# Substitutions in a minibinder against a DUF1877 family protein

The starting design was a helical minibinder of 94 residues, modelled against a DUF1877 family protein. All structures and effects on binding described here were computed rather than measured.

Target sequence: MGASGWDYVTEYEGSVEASLSALQERVFAEEFGEMDDYPDLAALWADHEFMGTQGTHTILDVVRVAPGPEEEEEDGAVRPLAADRLLHHFGTDRPTVAQYEGALARAERAMSHEEYTESLLGEADLRWSGLYVLLYTDGQPTHIGFHGSSGD

Starting binder sequence: SNEQVKELKKLYKKMKEAGMKNKSLIHKLIDLIIRFKNFLKRLERRGGSLYHANKIYEKAKDIIKEAIKAETEEDKKKISEKLDVLLEYIRRVQ

Backbone model:
Amino acid sequence: MGASGWDYVTEYEGSVEASLSALQERVFAEEFGEMDDYPDLAALWADHEFMGTQGTHTILDVVRVAPGPEEEEEDGAVRPLAADRLLHHFGTDRPTVAQYEGALARAERAMSHEEYTESLLGEADLRWSGLYVLLYTDGQPTHIGFHGSSGD
Amino acid sequence: SNEQVKELKKLYKKMKEAGMKNKSLIHKLIDLIIRFKNFLKRLERRGGSLYHANKIYEKAKDIIKEAIKAETEEDKKKISEKLDVLLEYIRRVQ
Repeated sequence: MGASGWDYVTEYEGSVEASLSALQERVFAEEFGEMDDYPDLAALWADHEFMGTQGTHTILDVVRVAPGPEEEEEDGAVRPLAADRLLHHFGTDRPTVAQYEGALARAERAMSHEEYTESLLGEADLRWSGLYVLLYTDGQPTHIGFHGSSGD
Repeated sequence: SNEQVKELKKLYKKMKEAGMKNKSLIHKLIDLIIRFKNFLKRLERRGGSLYHANKIYEKAKDIIKEAIKAETEEDKKKISEKLDVLLEYIRRVQ
């Protein structure tokens, strides 16, 4: 079914950029901390041979937040899921964590290419890129969902 | 399982301690370990058979053990070819 997908729900850190950065530091520690190949995330990203050939197939494969919901021609960004797509998948532009996780679970259970394409995961069709969705509790953004894919 | 990933990382570190410096093999092994962890996370969410996960684990473990003992460039070439096969297998079954 195509690209190597990834998804995360993490605490909202006051901005999308801060939330992405905090998630990336956590994922770096989890994936690389025991292997000692890179002293920090900056060193990993500077390894253009690894990043250009293998990649990590995680959120570490994106490096910026796009300013709007329009798809960019360049990869490497996470962009906001547009309001009409939020309404389509969740019935609201202020989804909860439970709604987001439910949509991810439905996407993982897709039985056909058509079902996957129409799912939440199917919204992220540019490889080495992703989408973000602010997630709400009692009217406040408390979490953020990131999902996307990297190439195979 | 999480224990399988920890075992692969432990073996990987032993390989590095044994003096492996081939950058291409190191990159492929890093890729393999991360892909295996991601495969397990998805399998846990969707459910299903452990057949492919256990097969990947056993082959990965054997490859890293072989890399620990690698002495010649021919040894390293054979290991690189086995890694390419396993990475392709993961791509097909994920």

The binder's second helix supplied most of the interface. Its I30 and I34 met the target around F32, with H27 against target F50 at one end and R45 paired with target D7 and E108 at the other. From the first helix, K9, Y12, K13 and K16 faced the acidic stretch around target M35.

Each step was compared with the reference, the best design up to that point.

## Step 1: I to E at position 34, R to I at position 42

Introducing these substitutions greatly decreased predicted affinity. Binder I34 had rested on target E31 and F32, whereas glutamate lost F32 and put a negative charge beside E31. Binder I42 leaned on target E108. Repulsion at position 34 was a plausible cause, though the pair was not separated.

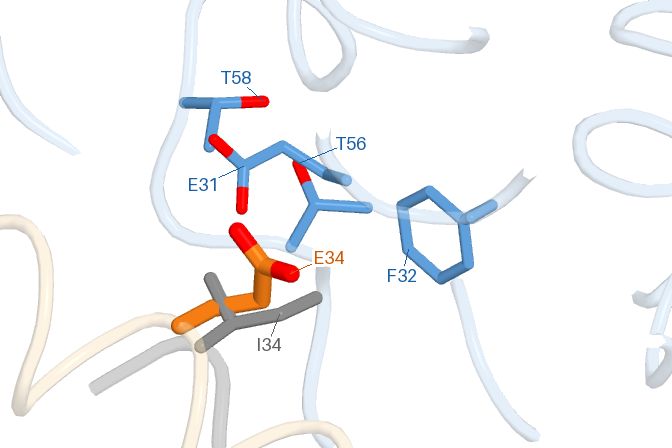
I to E at position 34 near target E31 and F32, with the old side chain gray, the new one orange and target residues blue. Here and below, any dashes link polar atoms that lie close in one sampled model; the text follows the consensus of the predictions, so the two can differ.

## Step 2: I to H at position 34

Predicted binding after this substitution was weaker. Histidine still touched target E31 and F32 and added a hydrogen bond to E31. That bond apparently did not compensate for placing a more polar side chain against the phenylalanine ring.

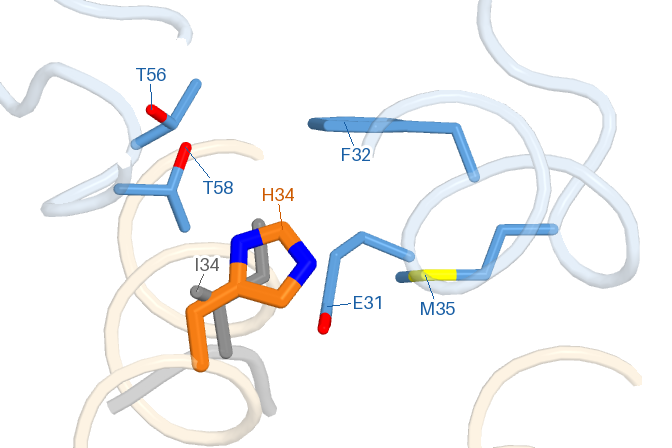
I to H at position 34, with target E31, F32 and M35.

## Step 3: K to V at position 16

With valine in place, the binder was predicted to underperform the reference. Binder K16 had formed a salt bridge with target D37, while the short, uncharged valine found no lasting partner. The position seemed to reward reach and positive charge.

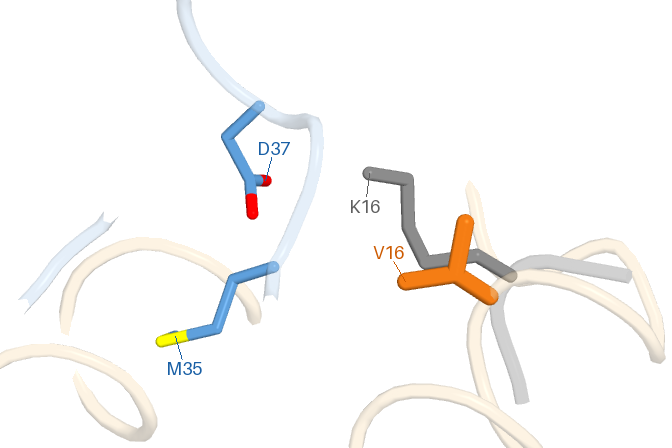
K to V at position 16, with target M35 and D37.

## Step 4: H to F at position 27

After this substitution, computed affinity roughly held, and the starting design remained the reference. Phenylalanine lay against target E49 and F50 as histidine had, but could not hydrogen-bond to D47. This suggested that a ring could serve here without that bond.

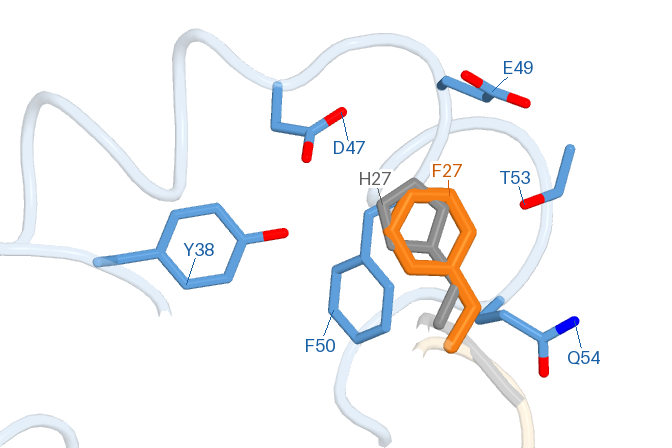
H to F at position 27, with target D47, E49 and F50.

## Step 5: D to S at position 31

Introducing serine greatly increased predicted affinity, and this variant became the reference. Old and new residues alike touched target Q54, so direct contacts did not explain the gain. Removing a negative charge facing an acidic target may have helped. Nearby, binder N38 moved its hydrogen bond from the backbone of target H57 to that of G5.

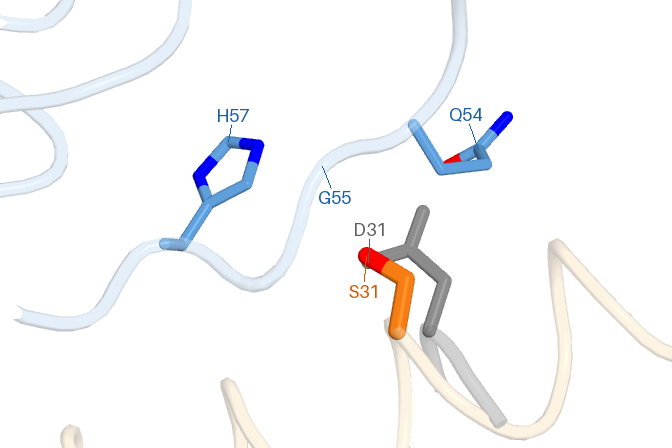
D to S at position 31, with target Q54, G55 and H57.

## Step 6: S to Y at position 31, R to N at position 42

Modelled binding after these substitutions was much weaker. Binder Y31 added packing and a hydrogen bond with target H57, but N42 could not keep the salt bridge that R42 made with target E108, and binder R45 lost its bridge there too. Either the lost charge pairing or tyrosine's bulk could have been responsible.

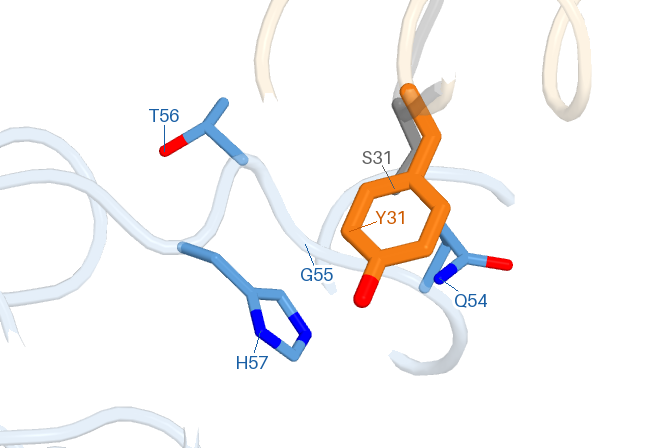
S to Y at position 31, with target Q54 and H57.

## Step 7: H to R at position 27, S to N at position 31

With this pair in place, the binder was predicted to fall far short of the reference. Its R27 formed salt bridges with target D47 and E49, and its N31 hydrogen-bonded to the backbone of target G55. However, binder I30 parted from target F50, so the polar gains may have come at the expense of hydrophobic packing.

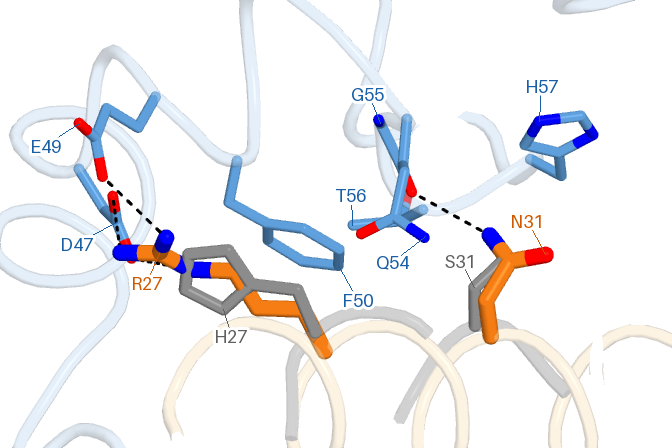
H to R at position 27 and S to N at position 31, with target D47, E49, F50 and G55.

## Step 8: K to R at position 41, R to D at position 45

As a result of these substitutions, computed affinity decreased. Binder R45 had paired with target D7 and E108 and lain along L104 and A105. Aspartate gave that up and brought a like charge near D7. Binder R41 also lost lysine's hydrogen bond to the D7 backbone, so both changes may have contributed.

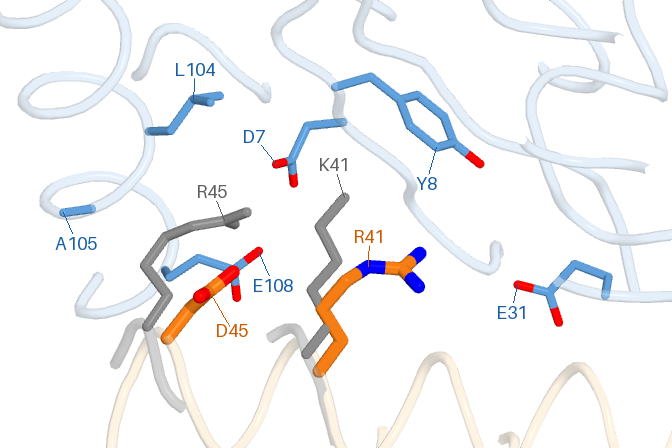
K to R at position 41 and R to D at position 45, with target D7, L104, A105 and E108.

## Step 9: I to L at position 33, R to V at position 45

Introducing this pair lowered predicted affinity. Binder L33 only grazed target M35, like the isoleucine before it. Binder V45 still touched target A105 and E108 but could form no salt bridges. Together with step 8, this pointed to a preference for positive charge at position 45.

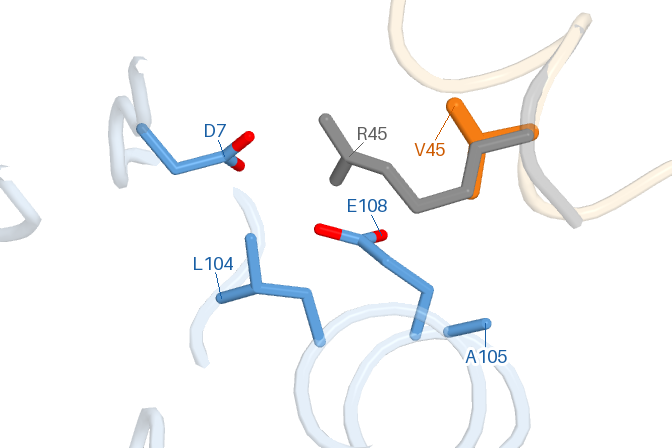
R to V at position 45, with target D7, A105 and E108.

## Step 10: I to A at position 30

Predicted binding after this substitution was much weaker. Binder I30 had nestled among target F32, D37 and F50, while alanine merely brushed M35. A methyl group was probably too small to fill the space by the aromatic rings.

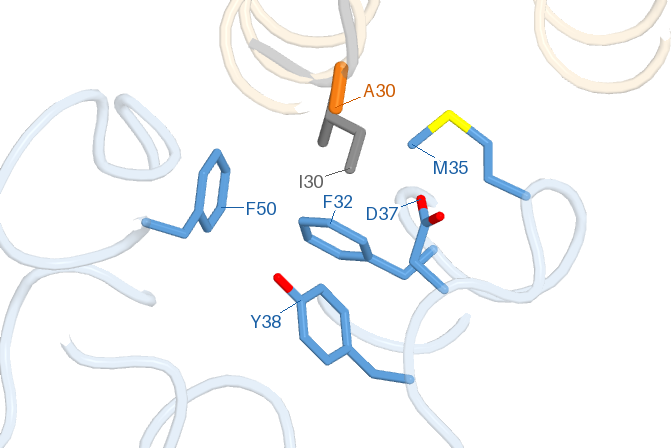
I to A at position 30, with target F32, M35, D37 and F50.

## Step 11: I to F at position 33

With phenylalanine in place, the binder was expected to bind less well than the reference. The ring made fuller contact with target M35, but binder K9 lost its hydrogen bond to the backbone of target E30. The added bulk may have disturbed the neighboring fit.

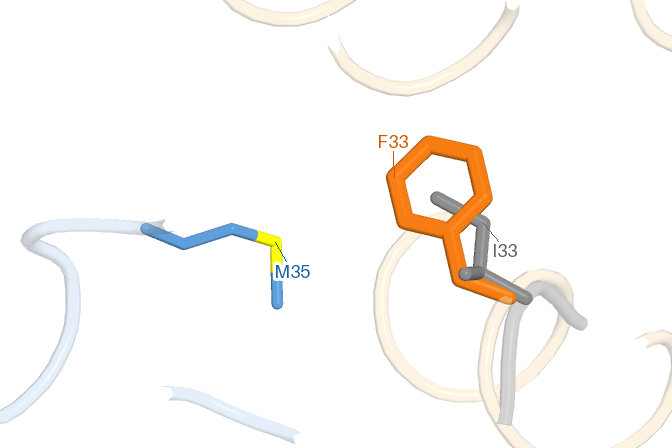
I to F at position 33, with target M35.

## Step 12: R to G at position 35

As a result of this substitution, modelled affinity fell. Binder R35 had lain against target H57, and glycine left no side chain to do so. Glycine also tends to destabilize helices, which may have added to the cost.

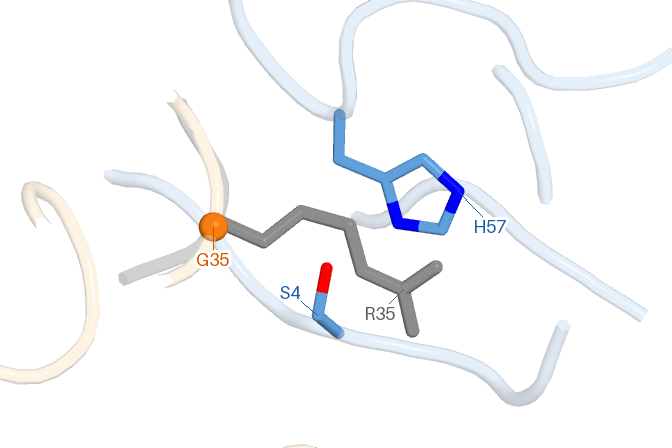
R to G at position 35, with target S4 and H57.

## Step 13: N to H at position 38, Q to M at position 94

Introducing these substitutions reduced predicted affinity. At position 38, a hydrogen bond to the backbone of target G5 gave way to contact with T58, while binder M94 stayed peripheral. Binder R42 and R45 also lost packing against the target helix bearing E108, hinting that the larger histidine shifted this end of the interface.

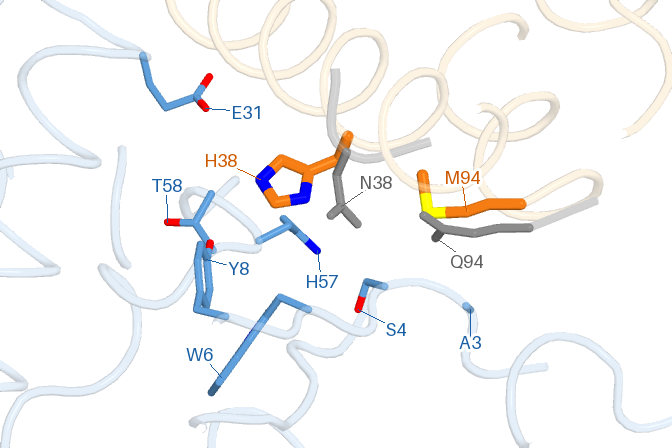
N to H at position 38 and Q to M at position 94, with target A3, S4 and T58.

## Step 14: H to R at position 27, Q to E at position 94

Computed binding after these substitutions was weaker. Binder R27 gained a salt bridge with target D47, and binder E94 hydrogen-bonded to target S4. Against those gains, binder R45 lost its bridge to target E108. The contacts did not clearly account for the decline.

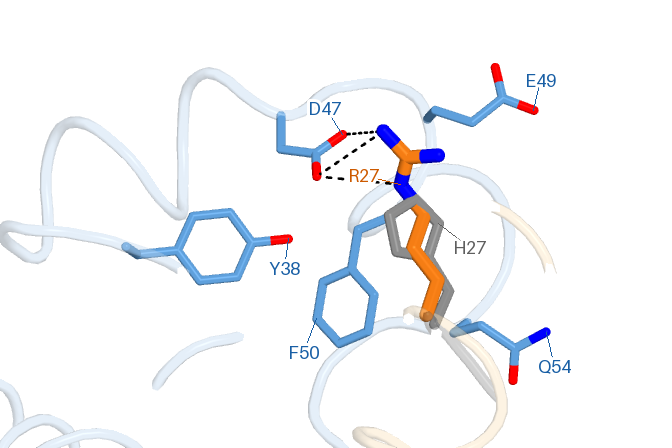
H to R at position 27, with target D47, E49 and F50.

## Step 15: H to Y at position 27, R to A at position 91

With this pair in place, the binder was predicted to outbind the reference, and both substitutions were carried forward. Tyrosine kept a ring against target E49 and F50 while adding packing and a hydrogen bond with D47. Binder A91 settled against target G2, which arginine had scarcely reached, and binder K23 gained a salt bridge with target E49. Either substitution, or both, could have supplied the benefit.

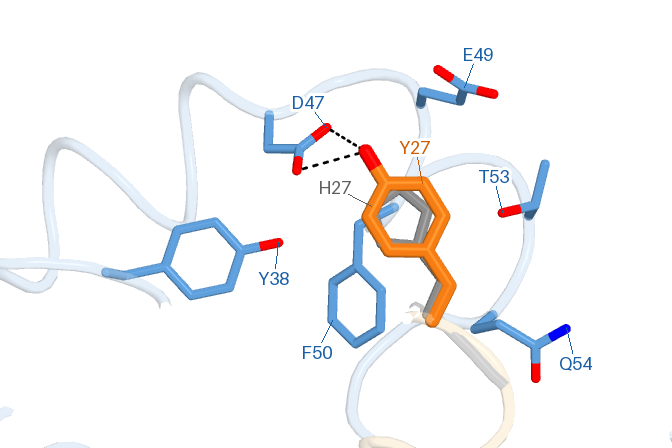
H to Y at position 27, with target D47, E49 and F50.

## Step 16: Y to R at position 27, A to R at position 91

As a result of these substitutions, predicted affinity dropped sharply. Binder R27 formed a salt bridge with target D47, and binder R91 left target G2 to pair with D152. Meanwhile, binder K23 lost target E49, and binder K9 lost M35 and the E31 backbone. As in steps 7 and 14, arginine at position 27 accompanied a decline, though always alongside another substitution.

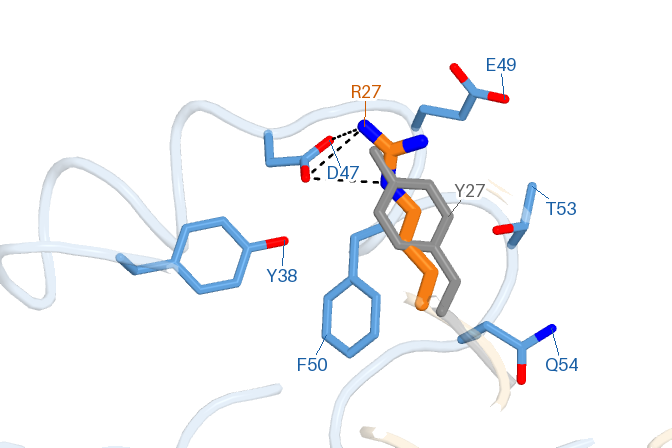
Y to R at position 27, with target D47, E49 and F50.

## Step 17: R to L at position 35, E to Y at position 88

Introducing this pair decreased computed affinity. Binder L35 kept contact with target H57 and added M1, while binder Y88 found no stable partner. Binder S31 exchanged its contacts with target Q54 for a hydrogen bond to the G55 backbone. Together with step 12, this suggested that R35 offered something beyond packing, perhaps its charge.

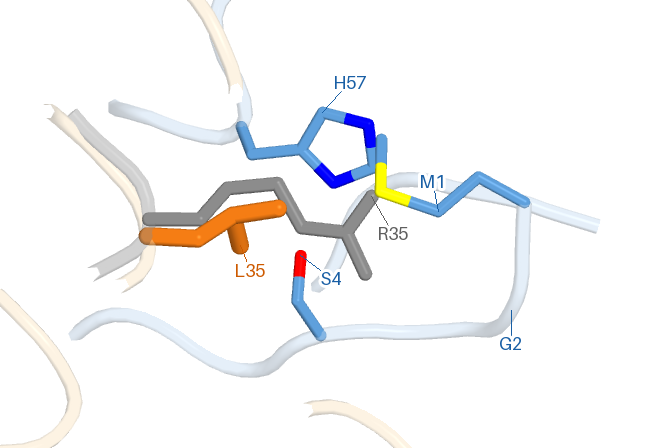
R to L at position 35, with target M1 and H57.

## Step 18: K to R at position 9

Predicted binding after this substitution was stronger, and the variant became the reference. Arginine preserved lysine's contact with target M35 and its hydrogen bond to the E30 backbone, while a salt bridge with E31 replaced a bond to that residue's backbone. Its broad guanidinium group was probably better at engaging backbone and carboxylate together.

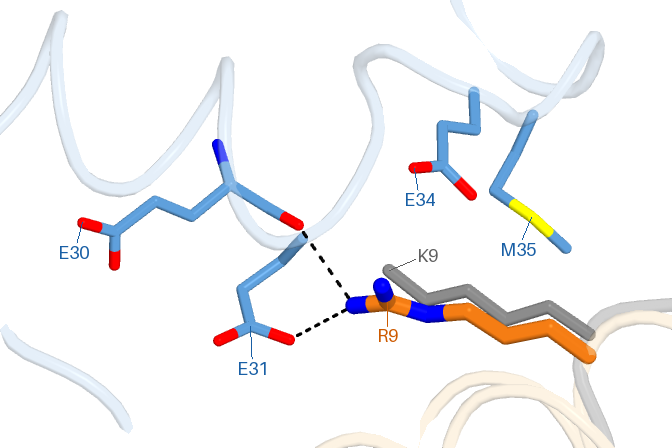
K to R at position 9, with target E30, E31 and M35.

## The resulting design and what the target favored

The best design came from step 18 and combined K to R at position 9, H to Y at position 27, D to S at position 31 and R to A at position 91. Its interface was modelled with confidence, and its predicted binding was far stronger than that of the starting design.

Final binder sequence: SNEQVKELRKLYKKMKEAGMKNKSLIYKLISLIIRFKNFLKRLERRGGSLYHANKIYEKAKDIIKEAIKAETEEDKKKISEKLDVLLEYIARVQ

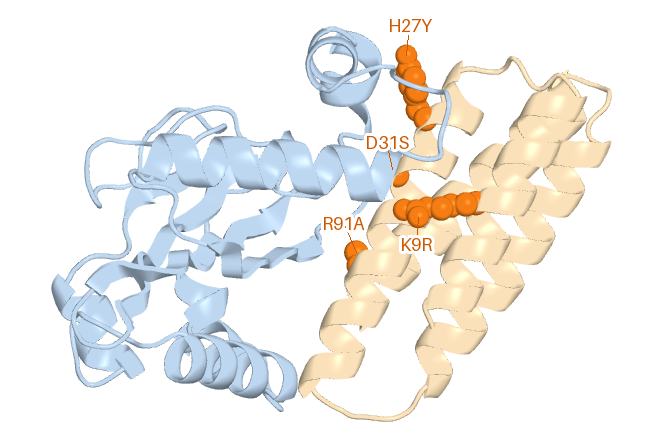
The final complex, with the target pale blue, the binder pale orange and side chains that differ from the start as orange spheres.

The predictions favored a hydrophobic center flanked by positive charge. Binder I30 and I34 covered the target patch around F32 and F50. On one side, binder R9 and K16 paired with target E31 and D37, and on the other, binder K41, R42 and R45 engaged the region of target D7 and E108. Small, neutral serine was preferred at position 31 and arginine at 35. With less certainty, because they were tested in pairs, the predictions also favored a hydrogen-bonding aromatic ring at 27, asparagine at 38 and alanine at 91.

They argued against shrinking binder I30, making position 34 polar, enlarging position 33 or removing the flanking positive charges. Variants with an acidic residue at 31, 34 or 45 fared worse, as did those with arginine at 27. Even on this acidic target, an extra salt bridge did not by itself mean stronger predicted binding.